The starting design was a helical minibinder of 93 residues, set against a protein containing a flagellar motor switch FliG C-terminal domain, from unclassified Rhodospirillales. All structures here were modelled, and every effect on binding is a prediction drawn from them rather than a measurement.

Target sequence: MDVSVNKTGQNTYVVALGEKRAVLNDKDMKKLLRQVVETLLPDVIKLAPRPEDLPFRLKHANIVGVQTFLKSVDHAELVVFLKATEKDGPLQKKMQGAMDPASRKAMTEDLAQLAKAEQPPAMVERAFKNLTLKLNELEASGVIAYDT

Starting binder sequence: DEVFRLLAKERLTLSDLRRLYSLMQRKLRAYRAATGENDEDAEFLFTRLNRAYIYAMEKAEDEGGEVSAEIKRRFKTIFILLRIMQSISRDSQ

The predicted pose of the binder on its target:
């Protein structure tokens, strides 16, 4: 079938697919571009970070982005995450260093209370998942950038 | 344009990749400033750029690796998309 795209005015495009026509604005055209690229180049464009990548991503994130992340997440889930990653010294140092003094003290106390208890695997998995979702939001907004 | 020069190299070093990422981050922030907060296209590009970069850094750390052609192709695609989106936005102003 015939396919054409024509700019017909400021902020106006006509997309023709055979005899069918659609009028799109700039926003619609950019959305069409995104959909086409995701369909034609999935291996290039569709990278989904795994929850287990979270420690590596946070260790390489800009400090201001990490500070925003820490203020944005559920405290109880952060405690679970930090307990589950307690043997990752560089991560612990960076995360606690990004906290204000009062938050750092509260975190140290909460971690000490968990020192004797193993957290249920489902709770750990949920914490990683929810923290990953928040980090993904901050990446998309550009608040998170990675260190060079 | 330094982004074009970096993408034209047959092989990228890790230093080249870090520079490429930094330059594209700056360009993408400028694009967002011009198109407004909560722009879905800016969010799409930030997501892909940041994920492509952190994936490449993870691979380099695990494998002691060079920047693969696959990684370079991802950055090139993201840059081309940014340029097309900039062109669409510029024509409407």
């Amino acid at each position: 079938m015939d396919v054409s795209v024509n700019k017909t005015g400021q902020n106006t495009y006509v997309v023709a697919l055979g005899e069918k026509r659609a009028v799109l604005n700039d926003k619609d055209m950019k959305k069409l571009l995104r959909q086409v690229v995701e369909t034609l180049l999935p291996d290039v464009i569709k990278l989904a970070p795994r929850p287990e990548d979270l420690p590596f991503r946070l260790k390489h994130a800009n400090i201001v982005g990490v500070q925003t992340f820490l203020k944005s997440v559920d405290h109880a889930e952060l405690v679970v995450f930090l307990k589950a990653t307690e043997k990752d010294g560089p991560l612990q140092k960076k995360m606690q260093g990004a906290m204000d003094p009062a938050s750092r003290k509260a975190m140290t106390e909460d971690l000490a209370q968990l020192a004797k208890a193993e957290q249920p695997p489902a709770m750990v998995e949920r914490a990683f998942k929810n923290l990953t979702l928040k980090l993904n939001e901050l990446e998309a907004s550009g608040v998170i950038a990675y260190d060079t | 344009d330094e982004v074009f020069r970096l993408l034209a190299k047959e092989r990228l070093t890790l230093s080249d990749l870090r520079r490429l990422y930094s330059l594209m981050q700056r360009k993408l922030r400028a694009y967002r400033a011009a198109t407004g907060e909560n722009d879905e296209d800016a969010e799409f590009l930030f997501t892909r750029l940041n994920r492509a970069y952190i994936y490449a850094m993870e691979k380099a750390e695990d494998e002691g690796g060079e920047v693969s052609a696959e990684i370079k192709r991802r950055f090139k695609t993201i840059f081309i998309l940014l340029r097309i989106m900039q062109s669409i936005s510029r024509d409407s102003q």

The binder's second helix lay along the target's C-terminal tail, from Ser141 to Thr148. Its third helix spanned the site, meeting target Arg34 and Glu38 near one end and Asp53 and Phe56 near the other. Its fourth helix rested against the target helix bearing Asp26, Lys30, Leu33 and Val37. Each candidate carried replacements in the binder and was compared with the working design, the best one up to that point.

The first candidate was Ser92Tyr. The serine had hydrogen-bonded to target Asp26 and, through its backbone, to Gln10. With Ser92Tyr in place, predicted binding fell. The tyrosine found no stable contact, probably because its long ring could not put a hydroxyl where the short serine had.

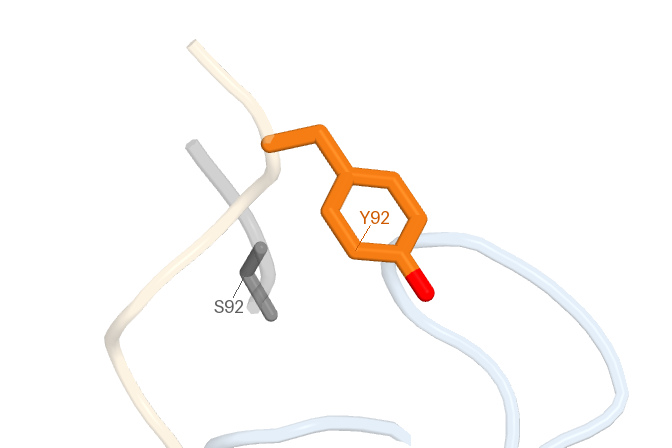
Ser92Tyr, with the old binder laid onto the new pose, shows the old side chain in gray and the new in orange; target residues, blue in close-ups, are too distant to draw. Each close-up shows one of several predicted models, with close polar atoms joined by dashes; the text follows the consensus of the predictions, so the two can differ.

Arg48Val/Glu58Ala removed two charges. Arg48 had paired with target Glu38 and leaned on Ile45, while Glu58 lay on Phe56 near the like-charged Asp53. Following these replacements, the modelled complex showed impaired binding. Both smaller residues kept their nonpolar contacts, but the Glu38 salt bridge was gone, a plausible cost that could not be separated from the change at 58.

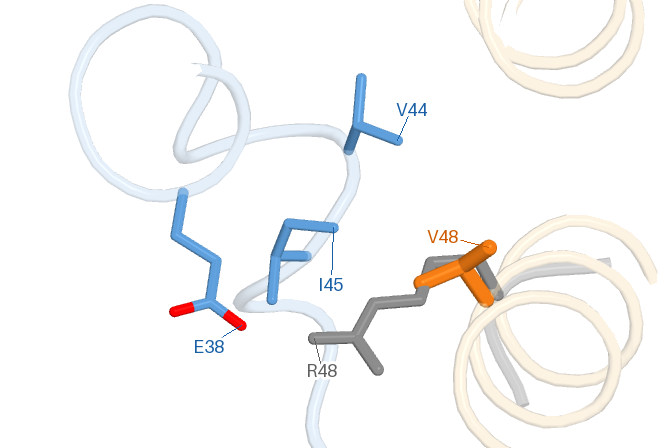
Arg48Val is shown with target Glu38, Val44 and Ile45.

Glu40Lys reversed the charge of a residue that had formed a salt bridge with target Arg34. The variant's computed affinity was lower than the working design's. The lysine only grazed Arg34, and attraction had presumably turned into repulsion.

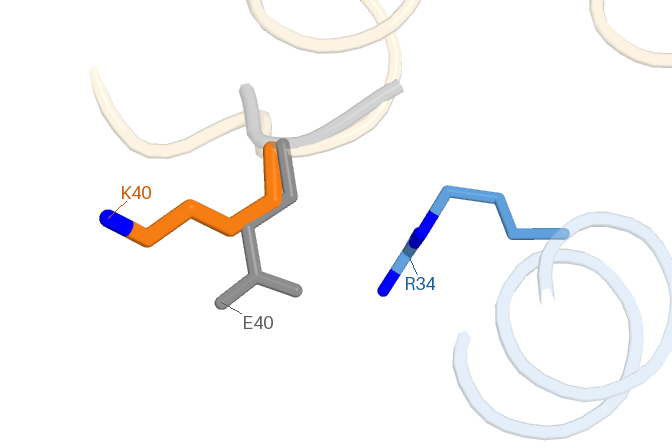
Glu40Lys is shown with target Arg34.

Tyr21Trp/Ile84Tyr enlarged two side chains. Tyr21 had rested on target Tyr146 and Thr148 and hydrogen-bonded to the Tyr146 backbone; Ile84 had rested on Leu33. The predicted binding outlook was strongly negative. Trp21 kept only the packing on Tyr146, Tyr84 scarcely reached Leu33, and backbone hydrogen bonds to target Glu139 and Gly142 disappeared. Either ring may have disturbed the fit.

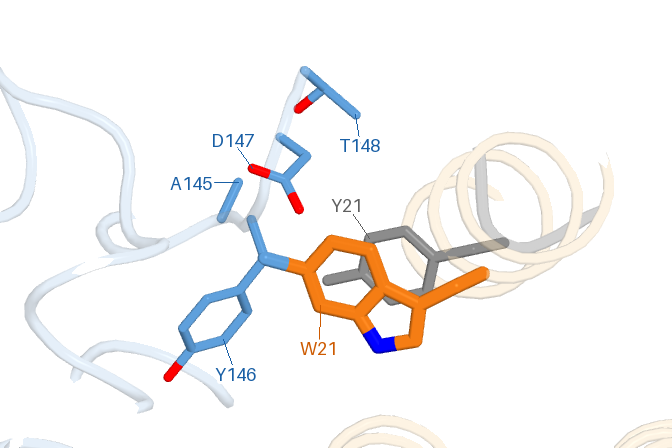
Tyr21Trp is shown with target Ala145, Tyr146, Asp147 and Thr148.

Leu81Lys put a charge where leucine had nestled against target Leu33 and Val37. With it in place, expected binding fell sharply. The lysine kept Val37, paired with Glu38 and hydrogen-bonded to the Leu41 backbone, but left Leu33, while binder Phe44 and Arg48 came off target Ile45. New polar bonds apparently could not repay the disruption of a hydrophobic patch.

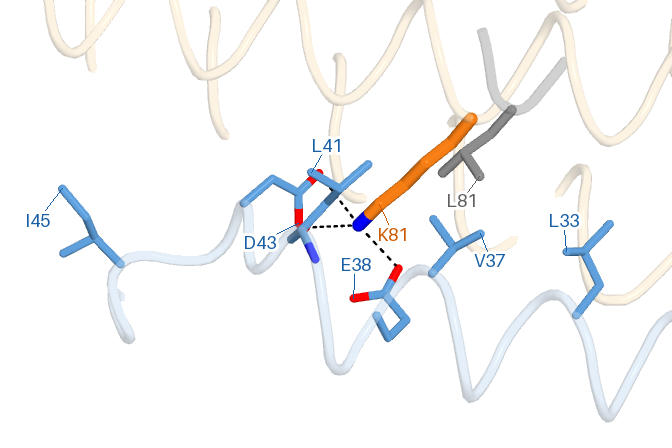
Leu81Lys is shown with target Leu33, Val37, Glu38 and Leu41.

Ala52Gly/Ile84Val trimmed an alanine that had brushed target Leu47 and the isoleucine on Leu33. Following this pair, the complex showed severely impaired binding in the model. Val84 still met Leu33, Gly52 had no lasting contact, and packing on target Ile45 was lost nearby. Glycine may have loosened the third helix, though the valine could share the blame.

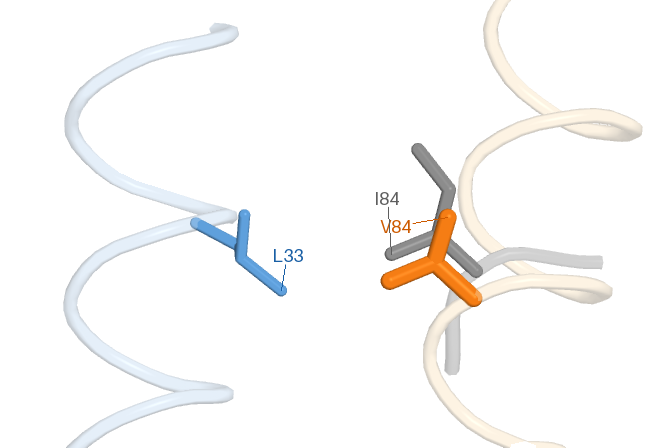
Ile84Val is shown with target Leu33.

Met85Gln exchanged a methionine lying on target Leu33 and Arg34 for a polar residue of similar length. Its affinity was predicted to be lower than the working design's. The glutamine only skimmed Lys30, Leu33 and Arg34, suggesting that an amide suited this surface of leucine and side-chain stems poorly.

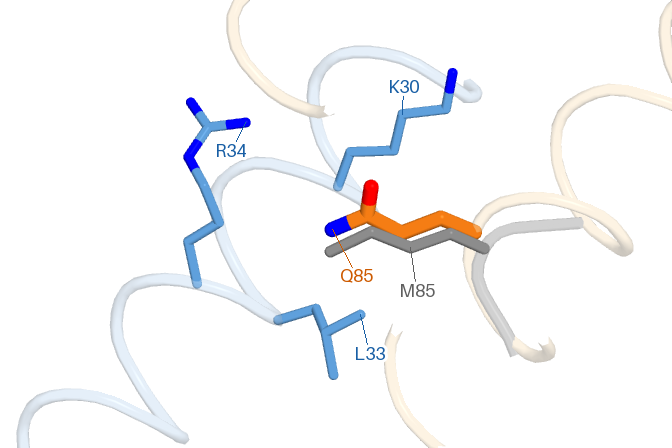
Met85Gln is shown with target Lys30, Leu33 and Arg34.

In Arg32Gln/Asp41Leu, the arginine had hydrogen-bonded to the backbone of target Ser141, and the aspartate had touched Lys30 and paired with Arg34. The computed outlook for binding was negative. Gln32 preserved its hydrogen bond, whereas Leu41 kept only the Lys30 contact, and binder Arg48 lost Glu38. The missing salt bridges were the likelier cause, though neither replacement was tried alone.

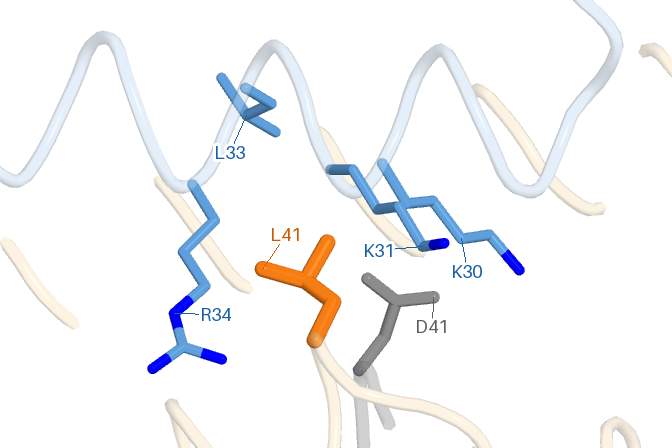
Asp41Leu is shown with target Lys30, Lys31, Leu33 and Arg34.

Met85Tyr placed a ring where methionine had met target Leu33 and Arg34. With the tyrosine present, modelled binding fell. It lay on Lys30 and Leu33 and hydrogen-bonded to the Lys30 backbone, but gave up Arg34. Taken with the glutamine result, this hinted at a preference for an aliphatic side chain without a polar tip.

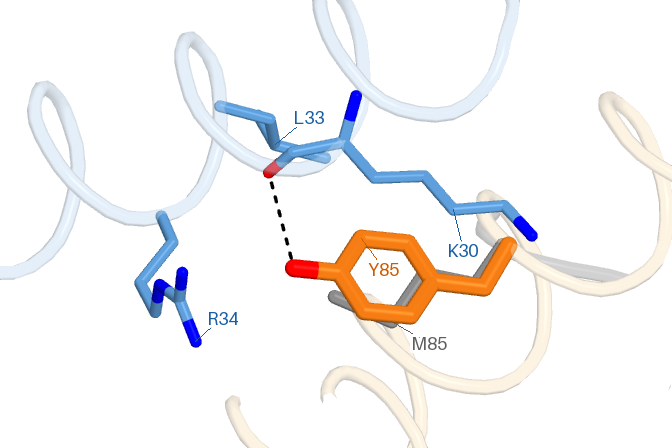
Met85Tyr is shown with target Lys30, Leu33 and Arg34.

Phe44His/Tyr53Phe altered two aromatics on the third helix. Phe44 had covered target Arg34, Glu38 and Ile45, while Tyr53 lay on Tyr146 and hydrogen-bonded to the Asp147 backbone. Following the change, predicted binding was greatly impaired. No reliable pose emerged, so new contacts could not be read. The smaller, more polar ring at 44, the missing hydroxyl at 53, or both could have been responsible.

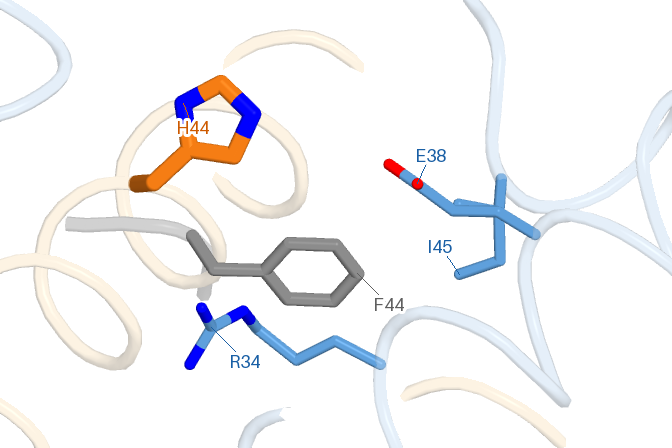
Phe44His is shown on the earlier design's pose with target Arg34, Glu38 and Ile45.

Glu58Arg reversed the charge of the residue lying on target Phe56 beside Asp53. The variant's expected affinity was higher, and it became the working design. The arginine stayed on Phe56 and formed a salt bridge with Asp53. Turning repulsion into attraction probably outweighed its closeness to target Arg50 and the loss of packing on Thr148.

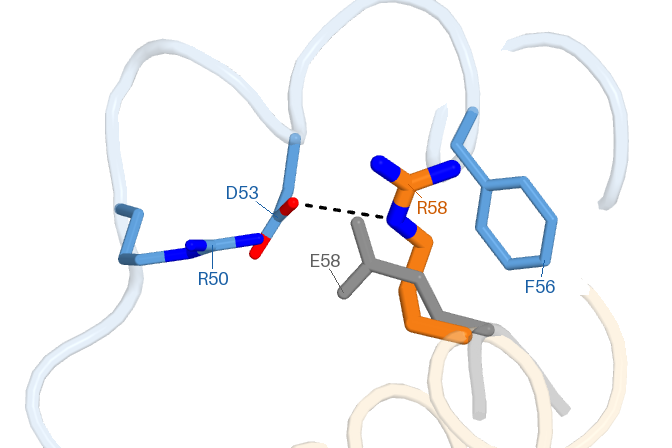
Glu58Arg is shown with target Arg50, Asp53 and Phe56.

Thr47Tyr/Met85Tyr replaced a threonine that had just reached target Ala140, along with the methionine on Leu33 and Arg34. The modelled binding outlook was strongly negative. Tyr47 settled on Ala140 and Tyr85 repeated its earlier contacts, but binder Arg51 left target Pro49 and approached the like-charged Arg57. Since Met85Tyr alone had cost less on the starting design, the bulk at 47 may have added to the harm.

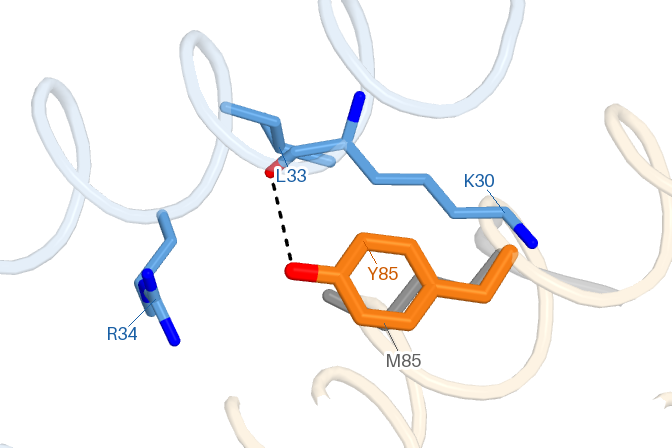
Met85Tyr is shown with target Lys30, Leu33 and Arg34.

Ala42Phe/Met85Leu changed an alanine in faint contact with target Ala140 and the same methionine on Leu33 and Arg34. With both in place, predicted binding rose, and the pair was carried forward. Phe42 lay against Gly142 and Leu85 against Lys30, while binder Arg18 and Tyr21 regained target Thr148. Leucine, nonpolar and comfortable in a helix, may have suited the lysine's hydrocarbon stem, but this candidate could not divide the credit.

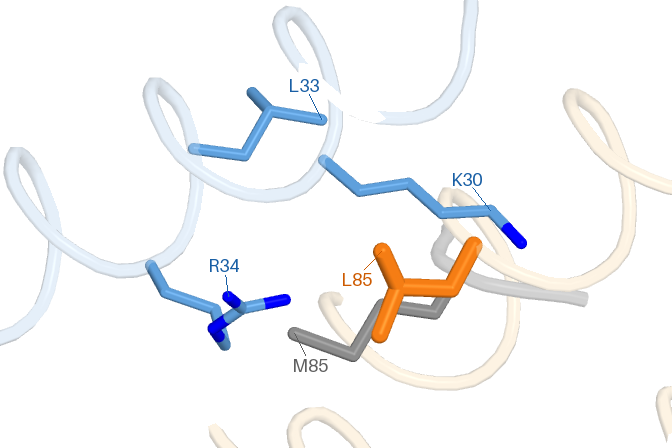
Met85Leu is shown with target Lys30, Leu33 and Arg34.

Glu40Trp/Arg51His replaced the glutamate paired with target Arg34 and an arginine that by then paired with Asp43 and lay on Ala48 and Pro49. Following these replacements, computed binding was impaired. Trp40 spread over Lys30 and Arg34 and His51 kept its packing, but both salt bridges vanished, as did the one from binder Asp41 to Arg34. Added surface seemed a poor substitute for charge pairing.

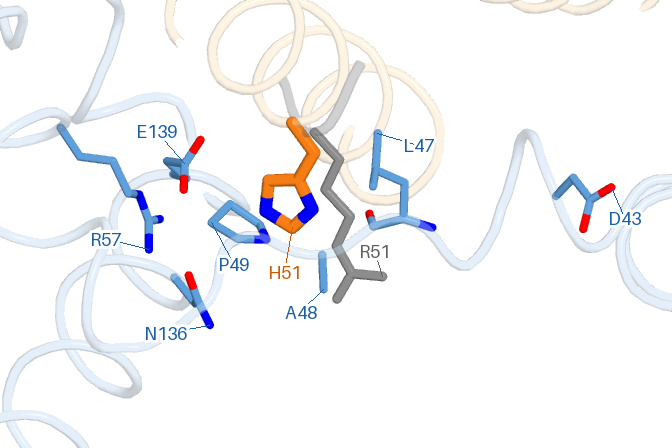
Arg51His is shown with target Asp43, Ala48, Pro49 and their neighbours.

Arg74Ser/Ser87Lys changed the fourth helix. Arg74 had paired with target Asp43, hydrogen-bonded to the Pro42 backbone and touched Leu47; Ser87 had no persistent contact. The variant's predicted affinity was higher, and it became the working design. Ser74 only brushed Leu41, Pro42 and Ile45, and Lys87 stayed off the target, so their own contacts did not explain the gain. Binder Arg48 now packed on Leu41 and Ile45, perhaps because that target loop had room to resettle.

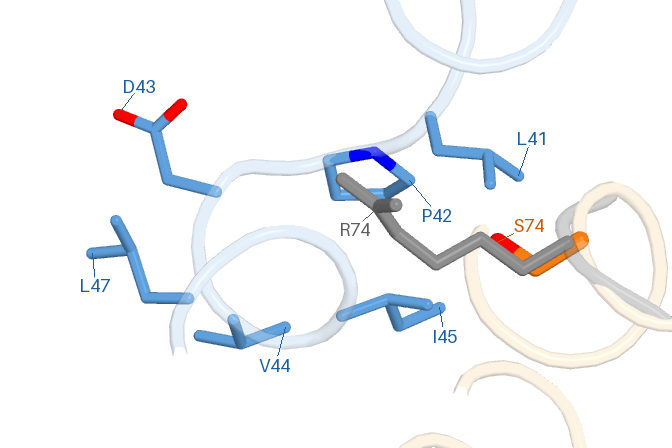
Arg74Ser is shown with the target stretch from Leu41 to Leu47.

Phe42Tyr added a hydroxyl to the ring lying on target Gly142. The expected binding outlook was neutral, and the working design kept phenylalanine. The tyrosine made only slight contact with Gly142, suggesting that close packing there mattered little.

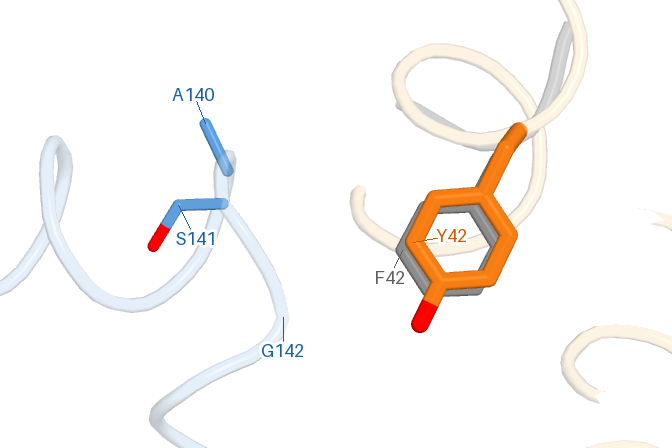
Phe42Tyr is shown with target Ala140, Ser141 and Gly142.

Arg29Ala/Phe42Ala removed an arginine hydrogen-bonded to the backbone of target Gly142 and the ring packed on that glycine. With both alanines in place, modelled binding stayed about level, and the working design was retained. Ala29 lost touch with the target and Ala42 grazed Ala140. Both original contacts looked dispensable, which pointed to Leu85, without proving it, as the source of the Ala42Phe/Met85Leu gain.

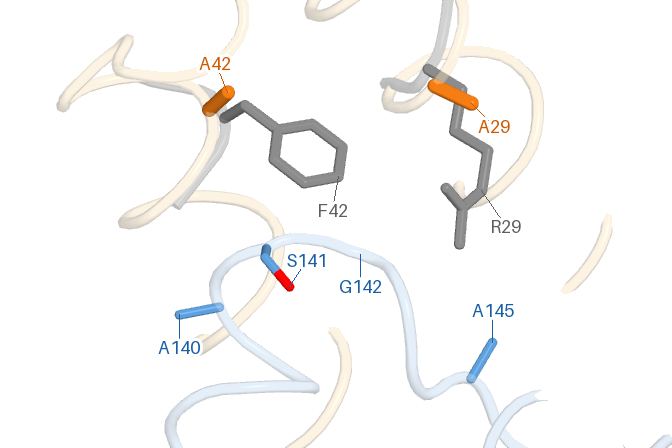
Phe42Ala and Arg29Ala are shown with target Ala140, Ser141, Gly142 and Ala145.

In Tyr21Phe/Glu43Tyr, the old tyrosine had packed on target Tyr146 and Thr148 and hydrogen-bonded to the Tyr146 backbone, while the glutamate lay on Ala140. Following the pair, the complex was predicted to show impaired binding. Phe21 kept the packing without the hydrogen bond, and Tyr43 covered Ala140 and Ser141. Trp21 had lost the same bond, so the hydroxyl may matter, although neither replacement at 21 was isolated.

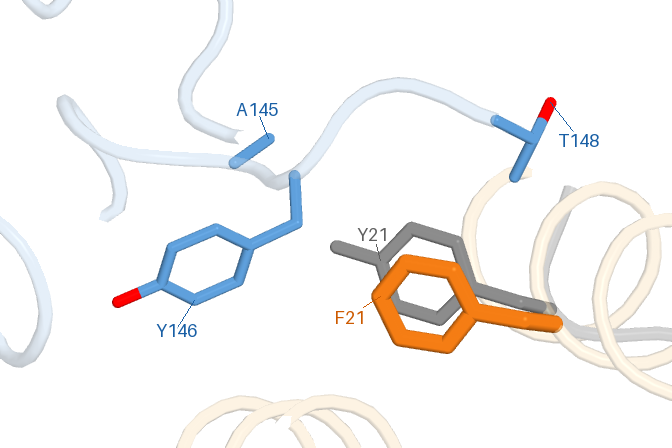
Tyr21Phe is shown with target Ala145, Tyr146 and Thr148.

The best design overall carried Ala42Phe/Glu58Arg/Arg74Ser/Met85Leu/Ser87Lys. It was predicted to bind far better than the start, with a confidently modelled interface.

Final binder sequence: DEVFRLLAKERLTLSDLRRLYSLMQRKLRAYRAATGENDEDFEFLFTRLNRAYIYAMRKAEDEGGEVSAEIKRSFKTIFILLRILQKISRDSQ

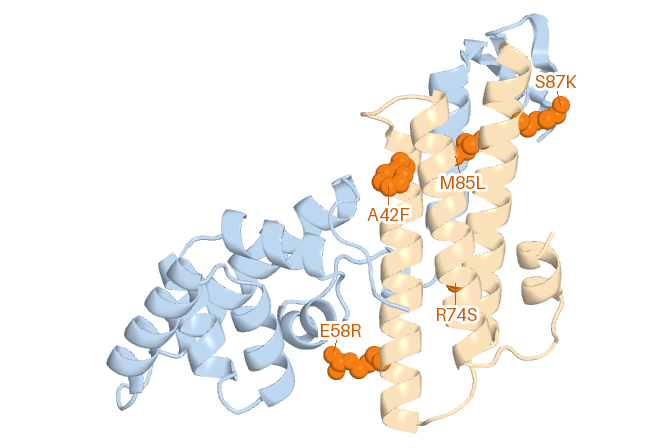
The whole final complex is shown with the target pale blue, the binder pale orange and the side chains that differ from the start as orange spheres.

The predictions favored a binder with aliphatic side chains against the target helix from Lys30 to Val37, particularly leucine at binder position 81 and probably at 85. They favored matching charges around that patch: acids at 40 and 41 for target Arg34, arginine at 48 for Glu38 and, further along, arginine at 58 for Asp53. Single replacements supported this at 40 and 58. A small hydrogen-bonding serine was preferred at 92, beside target Asp26.

On the weaker evidence of paired replacements, the models favored keeping Phe44 over target Arg34 and Glu38, Tyr21 and Tyr53 against the tail at Tyr146, and Ala52, Arg51 and Ile84 as they were. Serine at 74 with lysine at 87 helped in combination, while 29 and 42 appeared tolerant. The predictions argued against a charge at 81, a polar tip at 85, a positive residue at 40 and, less surely, glycine within the third helix. Larger aromatic side chains brought no clear predicted gain of their own, even where they added contacts.